# A nanobody against a MafI family immunity protein

The surface this nanobody covers, on a MafI family immunity protein from Leeuwenhoekiella, is a largely helical face flanked by loops, with hydrophobic and aromatic side chains lying among acidic ones. Structures and outcomes here are all computed: each comparison rests on how a modelled interface scores, and none has been checked by experiment.

Target sequence: MFADSLKTKIKELTKEILTDDWKANYSNKNTKSLGIQDAELIISDFLEHREYTCAFEHLEYVISETETQLTGEQAQKMEKLGLSLKMK

Starting nanobody: QVQLQESGGGTVQPGGSLKLSCSAAPEISSSIKTMGWFRQAPGQEREFVAGIFIRGTGTYYADSVKGRFTISRDNAMNAVYLQMNSVKAEDTAVYYCAAGLRFRPFQLPEAYDYWGQGTQVTVSS

A model of the two together, with the target as the first chain:
């Protein structure tokens, strides 16, 4: 998977998971954990600096810390991205 | 062997400035995700001061230091700094540098895998 493809896939999956509803429900309730309320900005910053592994790992951290439920399709996309980043 | 090394501590007058530095050993620097500063005054628990994503631009501060302290990093991403301005007597403490290898909550001491030995900052007139 080329770097531009990784950037786009991580960006799109982040927006698909970290919706406005997610921001209202999970980010506000988890105020003790820094890097959750501004997760989309943090991930975007990593992507703009070509830190694709950090961007993906931060998304994983946010999902785990907030116990965010993923659809089967989303979970599959996360798994495929993780494999692609390890093969680099 | 020392994985994190602090420097720059000392005595400073109230209202003055001081800059702390922390460098990471080469064997861990490429794996660091987060770095932070904590402080501990006698008889107190270790308290979060500031944190940074070493490979990004995200910075975070305890309310007690916002607007007075600035955390930054060097271009090689193997050192962080704490610029302490407008210091107050309550800033007197041993300051500890910490580094985490995984993304975890910044404010929790248990989120960090490596700790420096600490450097004393004393604010006195």
């Amino acid at each position: 998977m080329f770097a531009d493809s990784l950037k786009t896939k991580i960006k799109e999956l982040t927006k698909e998971i970290l919706t406005d509803d997610w921001k209202a429900n999970y980010s506000n309730k988890n105020t003790k954990s820094l890097g959750i309320q501004d997760a989309e900005l943090i991930i975007s910053d990593f992507l703009e600096h070509r830190e694709y592994t950090c961007a993906f790992e931060h998304l994983e951290y946010v999902i785990s810390e907030t116990e965010t439920q993923l659809t089967g399709e989303q979970a599959q996309k996360m798994e495929k991205l993780g494999l692609s980043l390890k093969m680099k | 062997q020392v994985q994190l090394q602090e420097s720059g501590g000392g005595t400073v007058q109230p209202g003055g400035s001081l800059k702390l530095s922390c460098s990471a050993a080469p064997e861990i620097s490429s794996s660091i995700k987060t770095m932070g500063w904590f402080r501990q005054a006698p008889g107190q628990e270790r308290e979060f001061v500031a944190g940074i994503f070493i490979r990004g631009t995200g910075t975070y501060y305890a309310d007690s230091v916002k607007g007075r302290f600035t955390i930054s990093r060097d271009n090689a991403m193997n050192a962080v700094y704490l610029q302490m301005n407008s210091v107050k007597a309550e800033d007197t403490a041993v300051y500890y540098c910490a580094a985490g290898l995984r993304f975890r909550p910044f404010q929790l001491p248990e989120a960090y895998d490596y700790w420096g030995q600490g450097t004393q900052v004393t604010v006195s007139s």

Numbering is sequential along each chain and follows no antibody scheme. At the outset, the binder's CDR1 reaches target E57, CDR2 lies across the stretch from target D38 to H58, and CDR3 runs from target F46 and Y61 to the loop around L34. Mutations are always in the binder, and each step is compared with the working design, the best so far.

## Step 1: F53→Y + F103→H

Both phenylalanines rest on target F46 and H58. F53, in CDR2, also covers target I42, while F103, in CDR3, reaches target C54, E57 and Y61. The variant scores below the working design, still the starting nanobody. It has no reliable pose, so any cost of making these rings more polar cannot be traced to a contact.

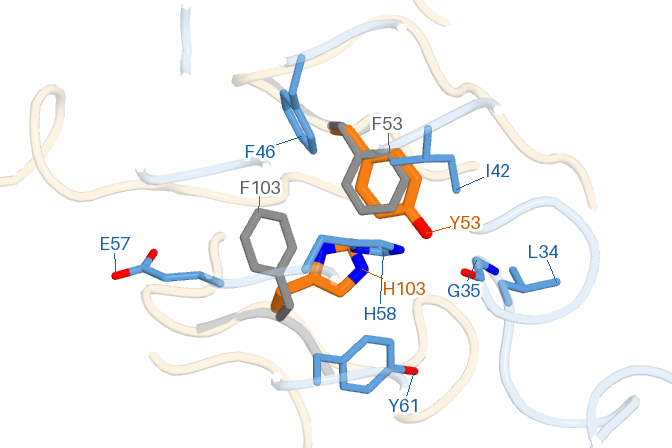
F53→Y + F103→H laid onto the earlier pose, with old side chains gray, new ones orange and target residues, including I42, F46 and H58, blue. Throughout, dashed lines are the polar contacts of just the one model drawn; some don't hold up in repeat predictions, and the text doesn't count them.

## Step 2: R55→Y + T57→D + R104→L + P105→K

In CDR2, R55 forms a salt bridge with target E51 and packs against C54, and T57 hydrogen-bonds to target D45. In CDR3, R104 grazes target Y61, and P105 lies against target S33 and Y61. This combination scores far below the working design and cannot be placed with confidence. Removing a salt bridge and setting an aspartate beside target D45 could both hurt on an acidic surface.

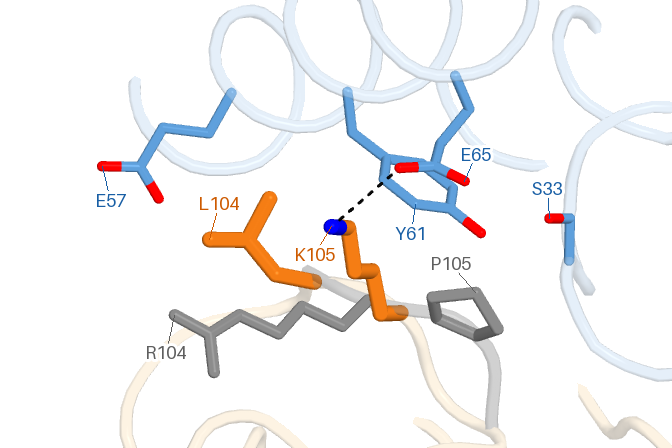
R104→L and P105→K near target S33, E57, Y61 and E65.

## Step 3: G56→R + F106→N

G56 in CDR2 only brushes target D45 and F46, and F106 in CDR3 leans on target L34. Together the mutations score below the working design, with an uncertain pose. Arginine might complement the nearby acids, but the loop may need glycine's small size or flexibility, and asparagine is a poor partner for leucine.

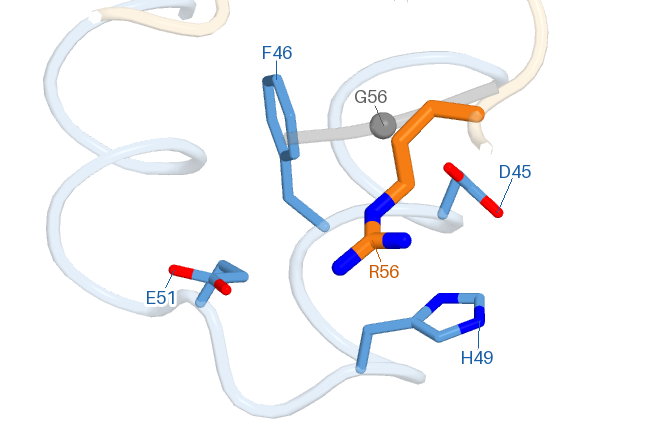
G56→R beside target D45, F46, H49 and E51.

## Step 4: F53→Y + Y60→F + P105→G + F106→M

Alongside the contacts of F53, P105 and F106, this step involves Y60 of CDR2, which packs on target L34 and D38 and hydrogen-bonds to the latter. The result scores about level with the working design, which is retained. The pose shifts: Y53 packs only on target H58, the other new residues make no steady contact, and binder Q107 loses its hydrogen bond to the backbone of target K32. These losses do not explain the unchanged score.

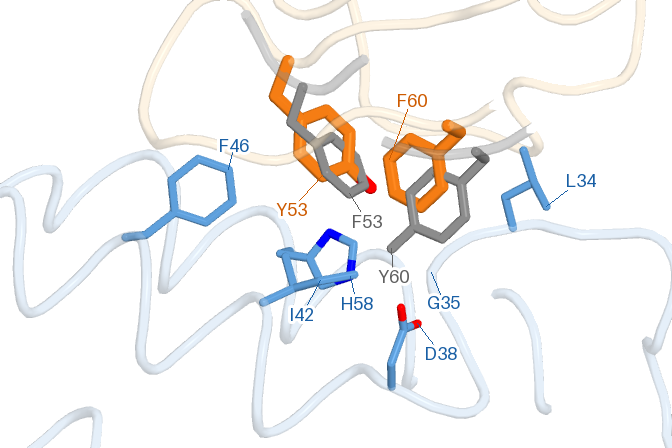
F53→Y and Y60→F with target L34, D38, I42, F46 and H58.

## Step 5: Y60→W + F103→E

Y60 supplies the hydrogen bond to target D38, and F103 sits among target F46, C54, E57, H58 and Y61. The pair scores below the working design, and no dependable pose emerges. Glutamate would bring negative charge close to target E57, while tryptophan may fit poorly where the tyrosine hydroxyl reached.

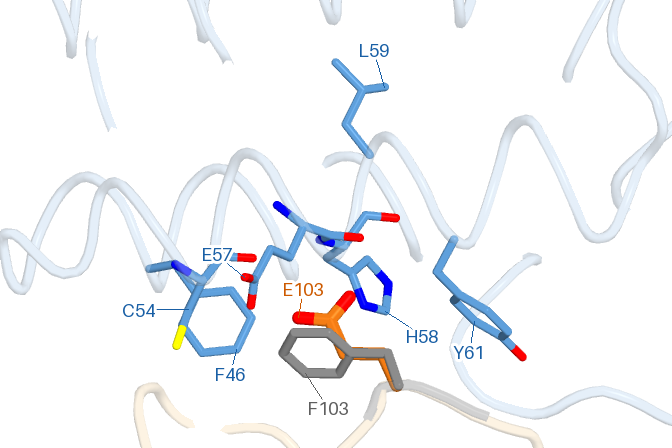
F103→E laid onto the earlier pose, among target F46, C54, E57, H58 and Y61.

## Step 6: F53→Y + G58→I + F103→H + Q107→E

F53 and F103 share target F46 and H58. G58 in CDR2 has no steady contact, and Q107 in CDR3 hydrogen-bonds to the backbone of target K32. Scoring far above the working design, this variant replaces it, and all four mutations carry forward.

Binder I58 now packs on target L41, I42 and D45. Y53 and H103 keep their predecessors' packing, and H103 adds a hydrogen bond to target H58. E107 merely skims the target loop, while binder T57 and F106 lose their packing on target D45 and L34, respectively. Since the same ring mutations scored lower in step 1, the difference lies with I58, E107 or both. The isoleucine, covering a hydrophobic patch that glycine left bare, is the likelier contributor.

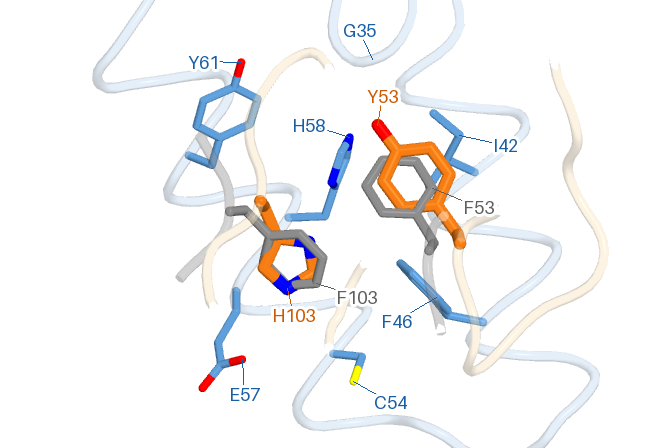
F53→Y and F103→H against target I42, F46, C54, E57, H58 and Y61.

## Step 7: Y53→F + R55→Y

Y53 covers target I42, F46 and H58. R55 pairs with target E51 and, in this design, packs on F46 as well as C54. The variant falls far below the working design and lacks a trustworthy pose. Phenylalanine made the same contacts as Y53 in the starting design, so I suspect the lost arginine charge more than the lost hydroxyl.

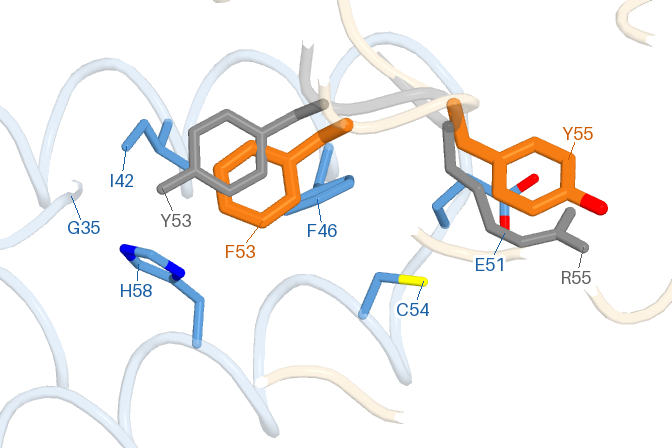
Y53→F and R55→Y near target I42, F46, E51, C54 and H58.

## Step 8: G56→V + Y60→F + H103→F + R104→Y

G56 and R104 barely reach the target. Y60 hydrogen-bonds to target D38 and the backbone of L34, and H103 to target H58. The mutant scores far below the working design, with no convincing placement. Neither phenylalanine can make those side-chain hydrogen bonds, and valine may strain CDR2, but the effects cannot be separated.

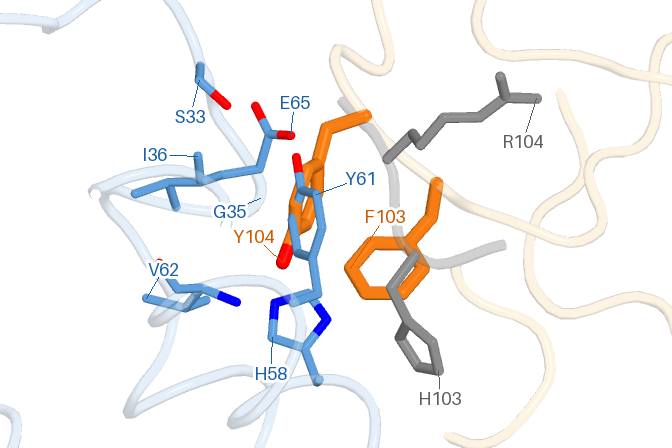
H103→F and R104→Y laid onto the earlier pose, near target S33, H58, Y61 and E65.

## Step 9: K33→R + R104→N

K33 in CDR1 makes a salt bridge to target E57, and R104 just touches target Y61. This pair scores above the working design and is carried forward. R33 keeps the bridge and adds packing on target C54 and E57, while N104 stays peripheral. Binder H103 gains a hydrogen bond to target E57, and F106 and E107 settle against target L34, although R55 comes off target F46. Arginine's broad, flat head plausibly suits this spot, but N104 may also help by altering the CDR3 conformation.

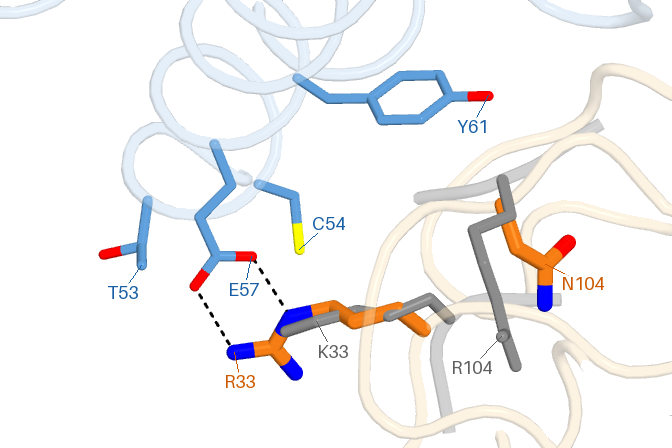
K33→R and R104→N with target T53, C54, E57 and Y61.

## Step 10: R33→K + N104→T

R33 packs on target C54 and bridges to E57, while N104 glances off target L34 and Y61. With both mutations, the design scores below the working one. Lysine retains the salt bridge without the packing. Binder R55 regains target F46, but H103 loses its bond to target E57 and F106 leaves target L34. Much of step 9 is undone, suggesting that the bridge alone is not the whole story.

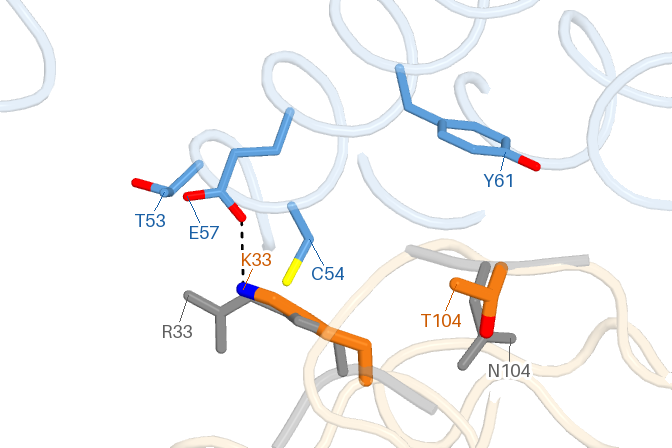
R33→K and N104→T with target T53, C54, E57 and Y61.

## Step 11: Y60→V + P105→L

Y60 spans target L34 and D38, whereas P105 now only brushes target L34 and Y61. The score comes in below that of the working design. V60 still meets target L34 but not D38, L105 packs on target S33, and binder E107 slips off target L34. Valine's short reach and missing hydroxyl are a likely cost.

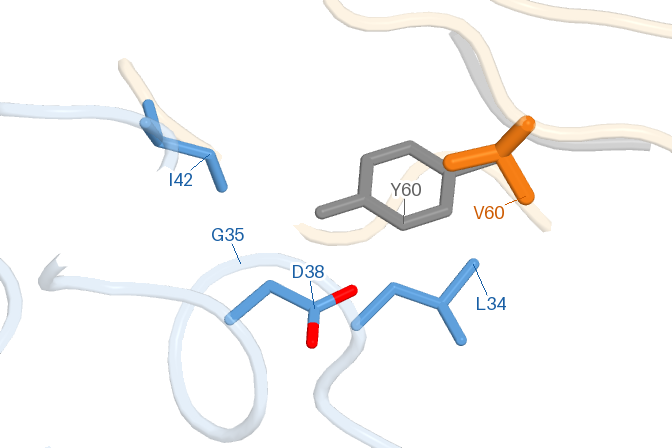
Y60→V beside target L34, G35, D38 and I42.

## Step 12: R55→G + H103→P + N104→G + E107→P

R55 pairs with target E51, and H103 hydrogen-bonds to target E57 and H58. N104 is marginal, and E107 rests on target L34. These mutations put the variant far below the working design. G55 has no salt bridge, and P103 still packs on target E57, H58 and Y61 but gives up F46, C54 and the hydrogen bonds. G104 and P107 touch what their predecessors did, so the losses at 55 and 103 are the probable cause.

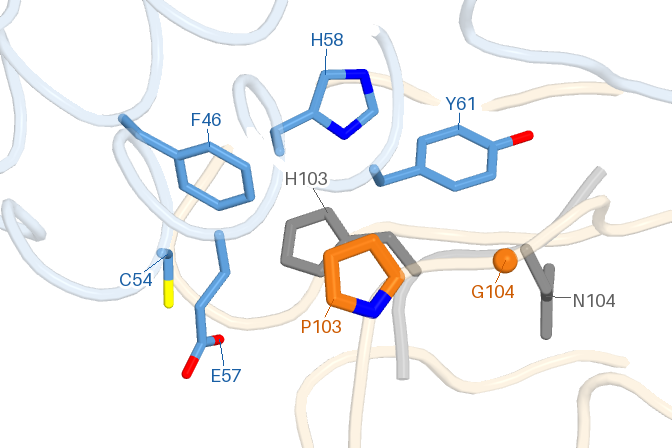
H103→P and N104→G near target F46, C54, E57, H58 and Y61.

## Step 13: Y53→L + I58→N

Y53 and I58 meet over target I42, the former extending to target F46 and H58, the latter to target L41 and D45. The variant scores far below the working design, and its pose is unresolved. Losing a ring and putting an amide over hydrophobic residues would probably loosen this shared packing.

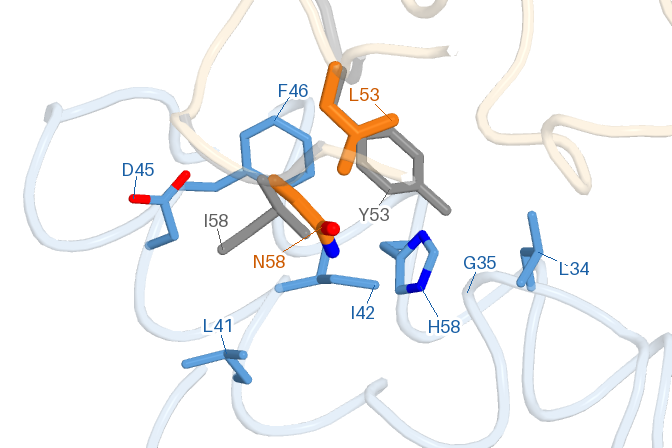
Y53→L and I58→N laid onto the earlier pose, near target L41, I42, D45, F46 and H58.

## Step 14: R33→Y + I58→F

R33 engages target C54 and E57, and I58 covers target L41, I42 and D45. The pair lands far below the working design. Y33 keeps only target C54, while F58 packs on target D38, L41 and I42, with a backbone hydrogen bond to D45. Binder R55 picks up target F46 but loses its bridge to E51, and H103 loses its bond to target E57. The phenylalanine seems accommodated locally, so the vanished polar contacts look more costly, whichever mutation disturbs them.

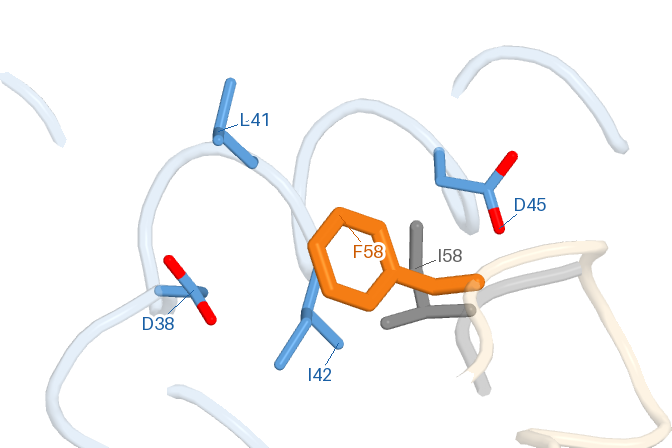
I58→F against target D38, L41, I42 and D45.

## Step 15: T57→V + N104→L

T57 hydrogen-bonds to target D45 through both backbone and side chain, and N104 lightly touches target L34 and Y61. This variant scores below the working design. V57 keeps the backbone bond and packs on target H49, while L104 only grazes target Y61. Binder R55 gains target F46, but F106 and E107 leave target L34. The extra packing apparently does not repay the missing hydroxyl, the looser CDR3, or both.

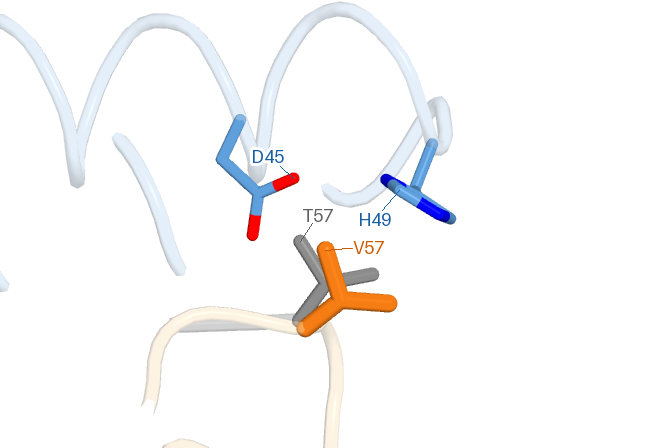
T57→V next to target D45 and H49.

## Step 16: Y53→P + R55→Y

Y53 lies over target I42, F46 and H58, with R55 alongside at target E51 and C54. Mutating both leaves the design far below the working one, without a credible pose. Proline removes the aromatic ring and may distort CDR2. Tyrosine at 55 again accompanies a large drop, though always with other mutations.

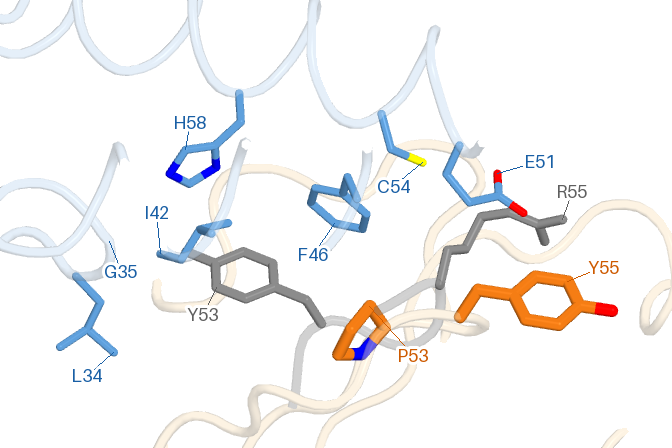
Y53→P and R55→Y near target I42, F46, E51, C54 and H58.

## Step 17: Y60→V + P105→V

Y60 holds target L34 and D38, and P105 sits at the fringe near target L34 and Y61. The outcome is a score far below the working design's. V60 again loses target D38, V105 meets target S33, and both F106 and E107 come off target L34. Only position 105 differs from step 11, so valine appears less suitable there than leucine, perhaps because its branching beside the backbone reshapes CDR3.

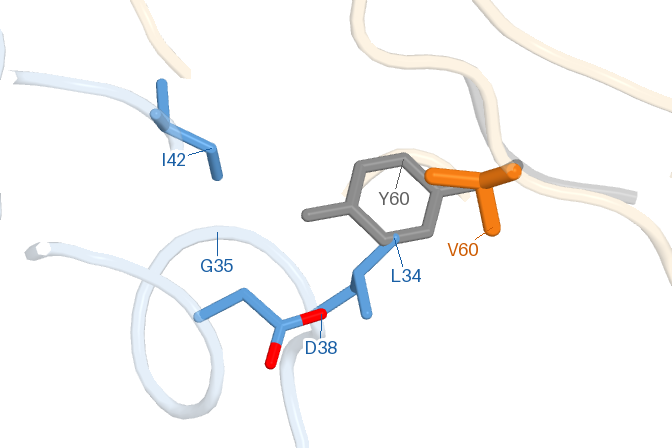
Y60→V with target L34, G35, D38 and I42.

## Step 18: G56→L + I58→V

G56 skims target D45 and F46, while I58 packs on target L41, I42 and D45. The variant scores far below the working design and has no well-defined pose. Valine may cover the patch less fully. However, arginine, valine and leucine at 56 have each accompanied an uncertain pose, hinting that this loop needs its glycine.

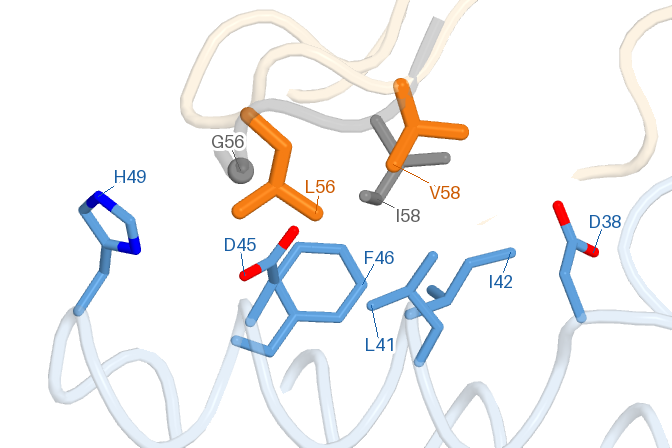
G56→L and I58→V near target L41, I42, D45, F46 and H49.

## Step 19: G100→A + F106→L

G100 in CDR3 makes no steady contact, and F106 packs on target L34. The pair scores above the working design and is kept. A100 has no steady contact either, and L106 only brushes target L34, so contacts do not explain the gain. Alanine might stiffen the loop, but that is conjecture.

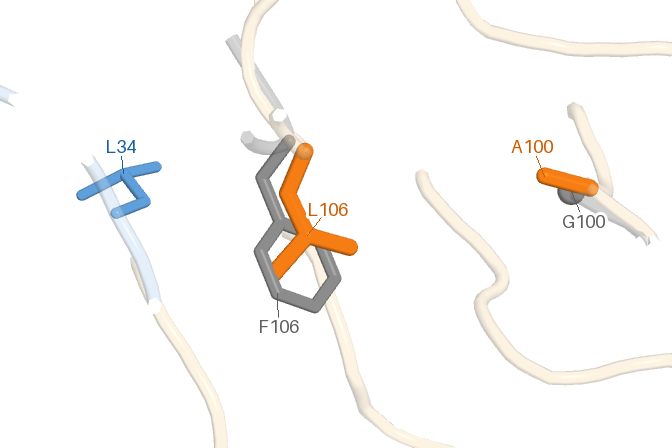
G100→A and F106→L, with target L34.

## The resulting design

The step 19 design is the best overall, scoring far above the start with a confidently predicted interface. It carries K33→R + F53→Y + G58→I + G100→A + F103→H + R104→N + F106→L + Q107→E.

Final nanobody: QVQLQESGGGTVQPGGSLKLSCSAAPEISSSIRTMGWFRQAPGQEREFVAGIYIRGTITYYADSVKGRFTISRDNAMNAVYLQMNSVKAEDTAVYYCAAALRHNPLELPEAYDYWGQGTQVTVSS

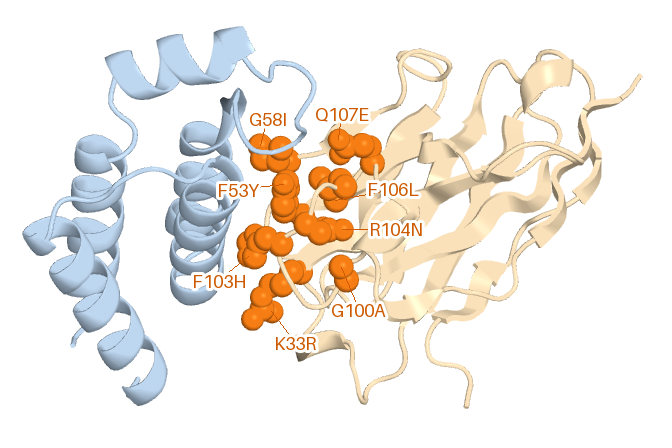
The whole final complex, with the target pale blue, the binder pale orange and side chains that differ from the start as orange spheres.

## What this target wants

The predictions favor close packing on the helical face, surrounded by partners for its acids, though these preferences come from mutations made in combination. At the centre, they favor an aromatic ring at binder 53 over target I42, F46 and H58, and isoleucine at binder 58 over target L41 and I42. Histidine at binder 103 suits this setting, packing among the target's rings while hydrogen-bonding to target E57 and H58.

Around that core, the favored pairings are arginines at binder 33 and 55 for target E57 and E51, respectively, a threonine hydroxyl at binder 57 for target D45, and a tyrosine hydroxyl at binder 60 for target D38. Binder E107 rests on target L34, and A100, N104 and L106 may matter mainly through loop shape.

The predictions argue against neutralizing either arginine, placing acids opposite the target's acids, shrinking the core side chains or dropping those hydroxyls. They also favor leaving binder G56 and P105 in place, even though both make little direct contact.